# Refining an antibody against a DUF3515 family protein

The target is a DUF3515 family protein from an unclassified Rathayibacter, possibly a single domain of it.

Target sequence: MEAAPTASAVGCAEIVSRLPSDVVGLAERETDAQGTGAWGEPAQVLLRCGVPDPGPSAQCITERDVDWTIDDSDAAVVVATSDGRDPVVEVVLDAGLTGGREILAALAPAVSSVPATRRCS

The starting binder was an antibody Fv: VH: QVQLQQSGPELVRPGVSVKISCKGSGYNIADYSVHWVKQSHAKSLEWIGVFPAIFGTTNYNQKFKGRATMTVDKSSSTAYMELARLTSEDSAIYYCARLPSTLSGEGAKDYWGQGTSVTVSS VL: DIVLTQSPASLAVSLGQRATISCRASESLTKYGSTWMNWFQQKPGQPPKLLISAASNLQSGVPARFIGSGSGTDFSLNIHPVEEDDTAMYFCQQSAGSAITFGGGTKLEIK

The two are predicted to dock like this:
Amino acid sequence: MEAAPTASAVGCAEIVSRLPSDVVGLAERETDAQGTGAWGEPAQVLLRCGVPDPGPSAQCITERDVDWTIDDSDAAVVVATSDGRDPVVEVVLDAGLTGGREILAALAPAVSSVPATRRCS
Amino acid sequence: QVQLQQSGPELVRPGVSVKISCKGSGYNIADYSVHWVKQSHAKSLEWIGVFPAIFGTTNYNQKFKGRATMTVDKSSSTAYMELARLTSEDSAIYYCARLPSTLSGEGAKDYWGQGTSVTVSS
Amino acid sequence: DIVLTQSPASLAVSLGQRATISCRASESLTKYGSTWMNWFQQKPGQPPKLLISAASNLQSGVPARFIGSGSGTDFSLNIHPVEEDDTAMYFCQQSAGSAITFGGGTKLEIK
Repeated sequence: MEAAPTASAVGCAEIVSRLPSDVVGLAERETDAQGTGAWGEPAQVLLRCGVPDPGPSAQCITERDVDWTIDDSDAAVVVATSDGRDPVVEVVLDAGLTGGREILAALAPAVSSVPATRRCS
Repeated sequence: QVQLQQSGPELVRPGVSVKISCKGSGYNIADYSVHWVKQSHAKSLEWIGVFPAIFGTTNYNQKFKGRATMTVDKSSSTAYMELARLTSEDSAIYYCARLPSTLSGEGAKDYWGQGTSVTVSS
Repeated sequence: DIVLTQSPASLAVSLGQRATISCRASESLTKYGSTWMNWFQQKPGQPPKLLISAASNLQSGVPARFIGSGSGTDFSLNIHPVEEDDTAMYFCQQSAGSAITFGGGTKLEIK
């Protein structure tokens, strides 16, 4: 994996330290970049903390009080980006998984360590 | 052990539809997405689409959108792909496949059906 | 759609020598910190089989003589030493775009 531009932010350290060891039956894996997480064998969920804000999106979902903007335009992946929080968290999900909401719900406690300043409209 | 078994060969006339089945054993096929791939007689490979995607949607190759319909029956562990308005250009071998994630690049076994030959002739 | 151009279309290689297959993408396959390019082998009468994921990661049960390399838009598959069992079609495949696409294939024969 490659670290995001602001992966060294204090908020990223707090988020990463709280990442679950299991996400909907997918075991956490070691990563080789700061501010990252990965789950599954092979990995099916990738997290990067400190990505640039992708801007507004028409698709927004809320799981456990964390708002996510959704980009499902790619064949292999769906990208969920936290909205209204800084640092911004990007979650890349294998498009072939089922249970995307449950996965985001499992990650929400970690992401919530950084407070929201706005809500998904 | 994981296996994908497809329905048998189809010989059809132009303009009709064909529905190919892909039964998963050793797991329930509804637990993972299923890709459908066409291989023409020139041996080229074309991706038709994947179903289900992570939020329950379908992703189709635009070339097949509106003609291909992919479904899954959880109770029988069977995926289906229906291709409508067939022409001679649709004569090919059609595969169903479960592919590992490419997110990490970690090795995992892919699984393919044996292929279903579809011949469209007048 | 991202176009994958494979070369050569066919090659014949002596037993024990090196085979090199290239794949060029019309745009970068690097997204989200990963490379979205795979290599498949297809032996006669069989479905395709994944050999290498993420450009360079060898799949379980695939011999170490298969080596994938490259990044961005330029990739190669090297087979050394070539063995009789390597007679097959080889395809590169990308999933970085809105649709999955395959290269045109390379036929490898052992002479």

The site comprised strands bearing V77–V79 and V92–D94, loops at P42–A43, D72–A76 and A95–G99, and a helix bearing G100, R101 and L104. Antibody residues are prefixed H: (heavy) or L: (light) and numbered sequentially along each chain, while target residues have no prefix. All structures and changes in binding were computed, not measured. Each mutant was built from, and compared with, the best design so far, called the working design.

## The strands and the A95–G99 loop

The first mutant was H:S101G/L:Y32A. H:S101, in CDR-H3, hydrogen-bonded to D94, while L:Y32, in CDR-L1, hydrogen-bonded to D74 and lay against V77, V79 and V92. Predicted affinity fell sharply, and the starting design was retained. The mutant could not be placed reliably on the target. Losing both hydroxyls and an aromatic ring probably removed important anchors, though either substitution could have been responsible.

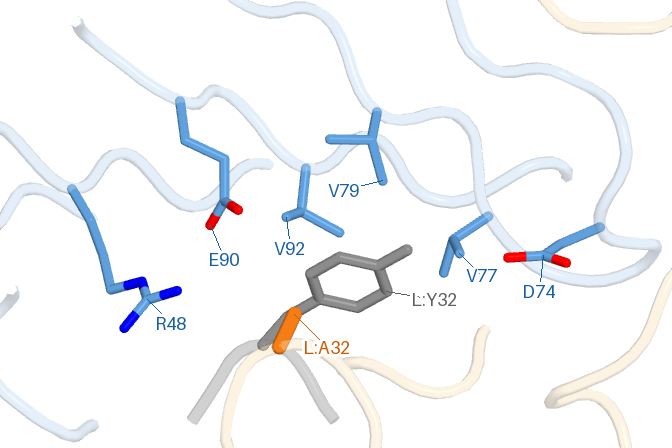
L:Y32A is shown near D74, V77, V79 and V92, with the old side chain gray, the new one orange and target residues blue. In every panel, a dashed line is a polar contact in that particular model; the discussion ignores those that don't recur across predictions.

In H:S33A/H:I54V, the CDR-H1 serine had rested on G96 and shared a backbone hydrogen bond with it. The CDR-H2 isoleucine had packed against V78, L93, A95, L97 and G100, with backbone bonds to A95 and L97. Predicted affinity rose, and this became the working design. H:A33 only grazed A95 and G96, while H:V54 still packed on V78, L93 and A95 and made a backbone bond to G100. The shorter valine may have seated its loop more comfortably, but the two effects were not separated.

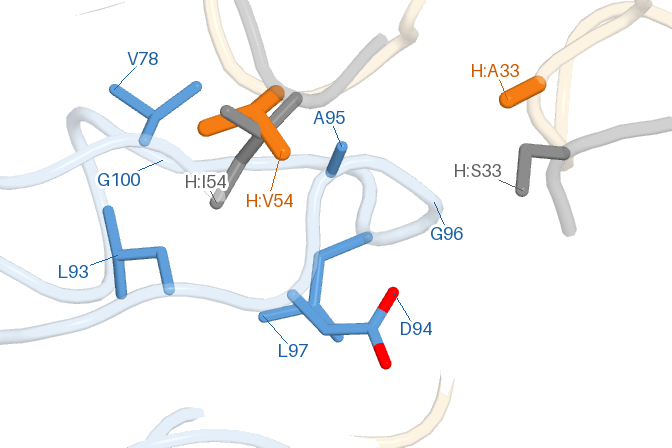
H:S33A/H:I54V is shown with V78, L93, A95, G96 and G100.

H:Y32H/H:P52K changed a CDR-H1 tyrosine that skimmed G96 and T98 and a CDR-H2 proline with no lasting target contact. The mutant was expected to be a much stronger binder, and both substitutions were carried forward. H:H32 remained peripheral, but H:K52 hydrogen-bonded to the backbone of D72 and D74 and packed against V78 and A95. Elsewhere, H:D31 met T98, H:W47 met A75, and H:A53 gained a backbone bond to A95. Lysine suits such a spot because its hydrocarbon stem can cross nonpolar surface while its amine reaches backbone carbonyls. It was the likelier contributor, although it was never tested alone.

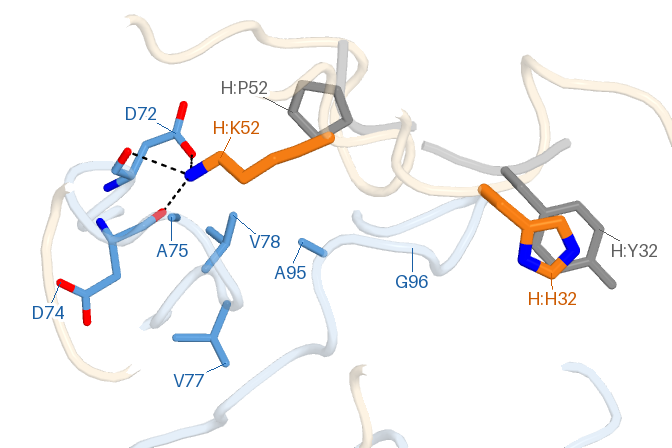
H:Y32H/H:P52K is shown with D72, D74, V78, A95 and G96.

## Around the D72–A76 loop

H:K52V/L:K31Y replaced that lysine along with a CDR-L1 lysine that formed a salt bridge with D74. A steep drop in predicted affinity followed, so both lysines stayed. No dependable binding pose emerged. Removing both positive charges beside this acidic loop was a plausible cause, with each one's share unknown.

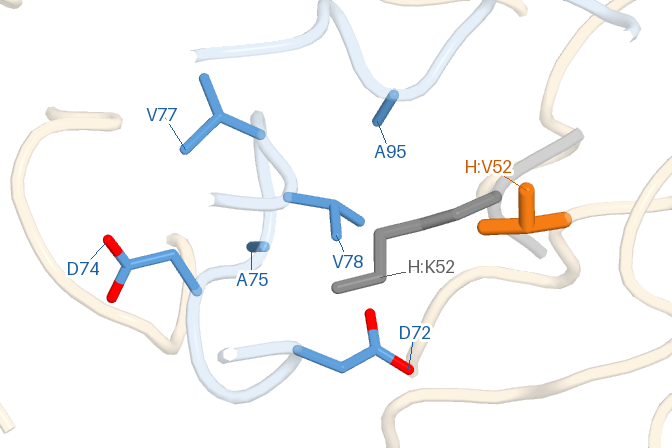
H:K52V, laid onto the earlier design's pose, is shown with D72, D74, V78 and A95.

L:S95A/L:S98T altered two CDR-L3 serines, the first brushing A76 and the second S73, D74 and A75. Predicted affinity was essentially unchanged, and neither substitution was kept. L:A95 still brushed A76 and L:T98 packed on S73, while H:K52 gained a bond to the V77 backbone and H:S104 met P42. These small additions apparently counted for little.

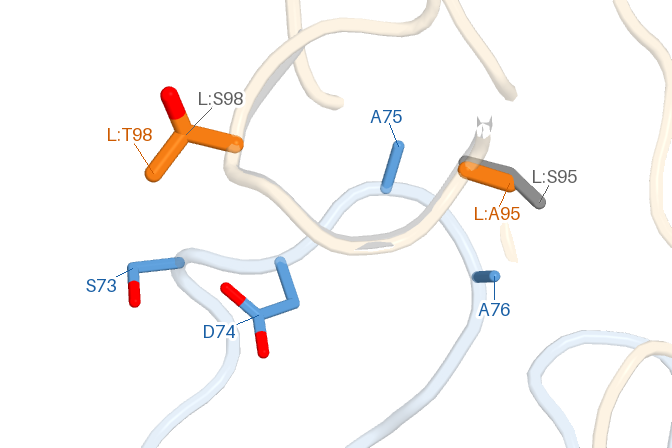
L:S95A/L:S98T is shown beside S73, D74, A75 and A76.

## CDR-H1 and the hydrophobic surfaces

H:A30G/H:A33M changed alanines in light contact with T98 and with A95 and G96, respectively. The mutant was expected to bind about as well as the working design, which stood. H:G30 lost its contact, H:M33 packed on A95 and G96, and H:L103 left A43. The extra packing may have been offset by these losses.

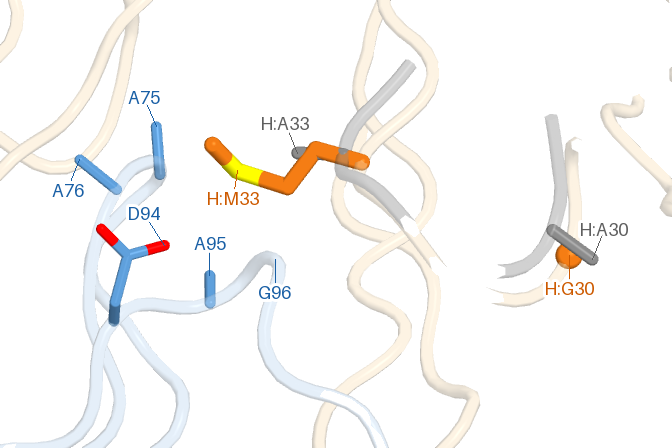
H:A30G/H:A33M is shown near D94, A95 and G96.

Next came H:F55Y/L:W36L. H:F55, in CDR-H2, nestled among I61, I70, V78, L93, G100, R101 and L104, and L:W36, in CDR-L1, covered A76 and V77. Predicted affinity fell, and the pair was dropped. H:Y55 no longer packed on L93, R101 or L104, and L:L36 made no stable contact. New contacts from H:K52 to V77 and from H:T102 to A76 and D94 did not compensate. A hydroxyl may fit poorly in this largely nonpolar pocket, and leucine may be too small to replace tryptophan.

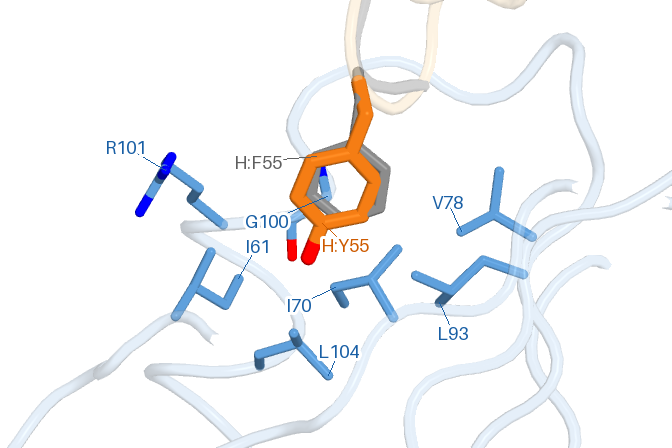
H:F55Y is shown among I61, I70, V78, L93, G100, R101 and L104.

In H:D31G/L:I100F, the CDR-H1 aspartate had leaned on T98 and the CDR-L3 isoleucine on A75. Predicted affinity held steady, leaving the working design in place. H:G31 made a hydrogen bond to T98 through its backbone, and L:F100 reached both A75 and A76. Neither original side chain seemed uniquely suited to its spot.

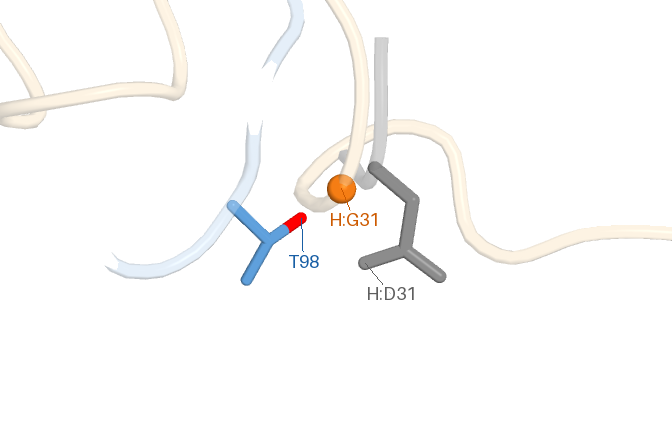
H:D31G is shown beside T98.

## CDR-H3 and the P42–A43 edge

H:S104T/L:A96L changed a CDR-H3 serine resting on A43 and a CDR-L3 alanine at the fringe of D74. No real shift in affinity was predicted, and the mutant was set aside. Both new residues kept those contacts, but the salt bridge from L:K31 to D74 disappeared, suggesting that it was not essential.

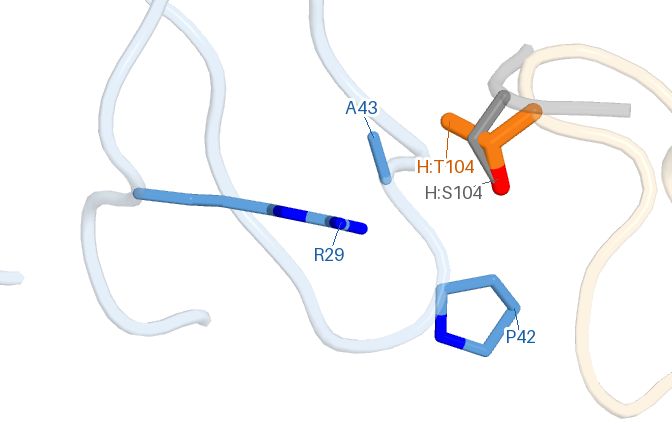
H:S104T is shown with R29, P42 and A43.

H:E106P removed a CDR-H3 glutamate that formed a salt bridge with R29, packed on P42 and sat near the like charge of E41. Expected binding was neither stronger nor weaker, so the glutamate stayed. The proline had no persistent target contact, H:S104 gained a hydrogen bond to D94, and H:L103 left A43. The attraction to R29 may have been largely canceled by repulsion from E41.

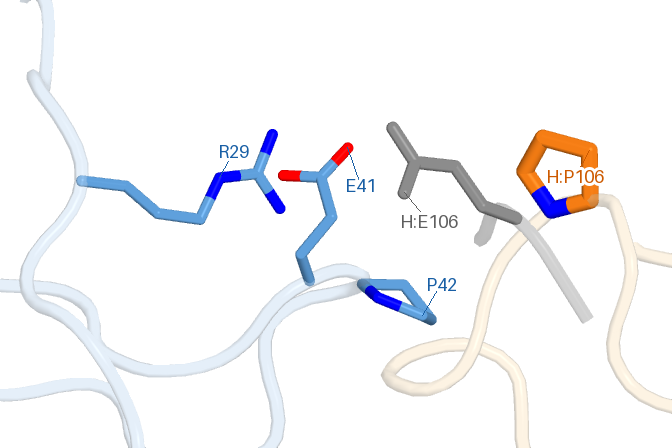
H:E106P is shown with R29, E41 and P42.

## The backbone around A95 and G96

H:A33E/L:I100M revisited the alanine grazing A95 and G96 and the isoleucine on A75. Predicted affinity stayed level, and the working design was unchanged. H:E33 packed on G96 but brought negative charge near D94, while L:M100 scarcely reached A75. H:D31 and H:K52 gained hydrogen bonds to T98 and V77, and H:L103 again left A43. Gains and losses may have balanced.

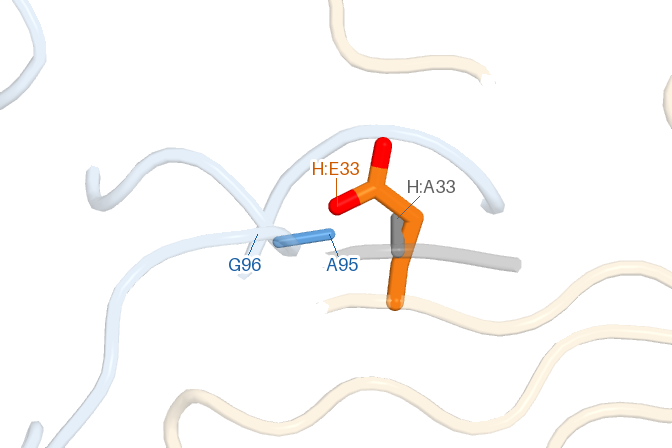
H:A33E is shown beside A95 and G96.

H:A33G/H:A53L changed the same alanine and a CDR-H2 alanine whose backbone bonded to A95. This mutant was expected to be a weaker binder and was discarded. H:G33 only skimmed G96. H:L53 kept the backbone bond and packed on T98, but H:D31 lost T98 and H:V54 lost A95. Leucine may have crowded its neighbors, or glycine may have loosened CDR-H1.

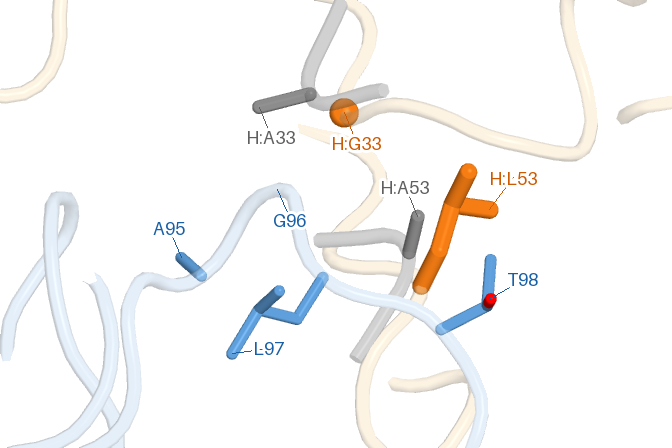
H:A33G/H:A53L is shown with A95, G96, L97 and T98.

H:A53S changed only the alanine bonded to A95. Predicted affinity rose, making this the working design. The backbone bond remained, the new hydroxyl bonded to the backbone of A95, G96 and L97, and the H:D31 backbone bonded to T98. Serine probably satisfied the loop's exposed polar groups while adding little bulk.

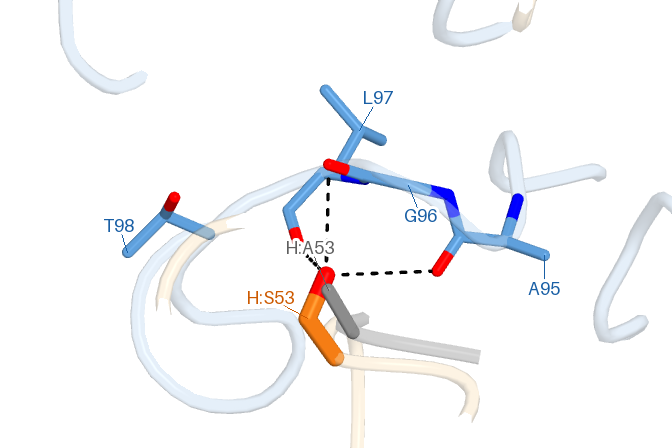
H:A53S is shown with A95, G96, L97 and T98.

In H:T57S/H:S101T, the CDR-H2 threonine had hydrogen-bonded to D72 and the CDR-H3 serine to D94. Predicted affinity was about the same, and neither substitution was adopted. H:S57 made only slight contact with D72, while H:T101 kept the D94 bond and added packing on A76. Either hydroxyl side chain apparently could serve D94.

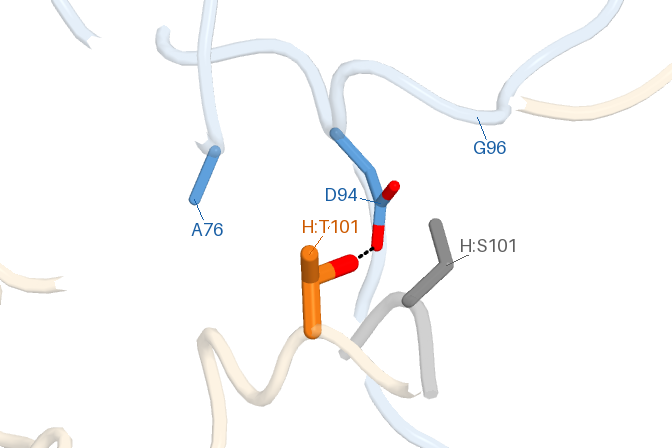
H:S101T is shown with A76, D94 and G96.

## What this target wants from a binder

The best design carried H:Y32H/H:S33A/H:P52K/H:A53S/H:I54V and was expected to bind far more strongly than the starting antibody, with a confidently modelled interface.

Final sequence: VH: QVQLQQSGPELVRPGVSVKISCKGSGYNIADHAVHWVKQSHAKSLEWIGVFKSVFGTTNYNQKFKGRATMTVDKSSSTAYMELARLTSEDSAIYYCARLPSTLSGEGAKDYWGQGTSVTVSS VL: DIVLTQSPASLAVSLGQRATISCRASESLTKYGSTWMNWFQQKPGQPPKLLISAASNLQSGVPARFIGSGSGTDFSLNIHPVEEDDTAMYFCQQSAGSAITFGGGTKLEIK

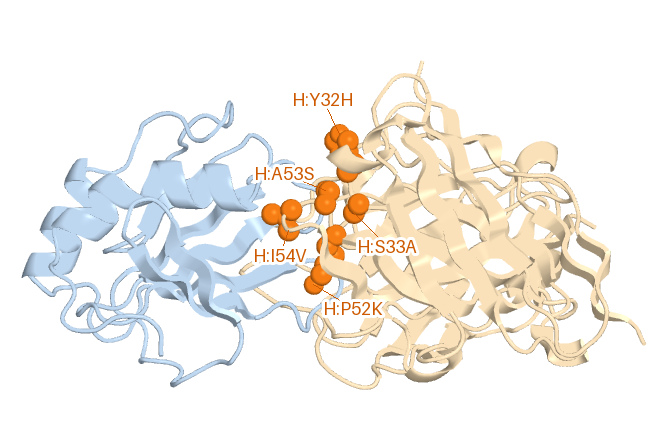
The final complex is shown with the target pale blue, the binder pale orange and the changed side chains as orange spheres.

The predictions favor an interface centered on CDR-H2. They point to lysine at H:52 for the backbone of D72 and D74, a small hydroxyl at H:53 for the backbone of A95–L97, valine at H:54 against V78 and L93, and phenylalanine at H:55 in the pocket beside the helix. Only H:A53S improved predicted affinity on its own, so the other preferences rest on paired substitutions and modelled contacts.

Around this core, the models support serine or threonine at H:101 facing D94, the aromatics L:Y32 and L:W36 over V77, and H:L103 against Q44–L46 and V92. Substitutions at H:30, H:31, H:104, H:106 and in CDR-L3 brought no predicted gain. The predictions argue against removing both lysines near D74, trimming the light-chain aromatics, adding a hydroxyl at H:55, or combining bulk at H:53 with glycine at H:33.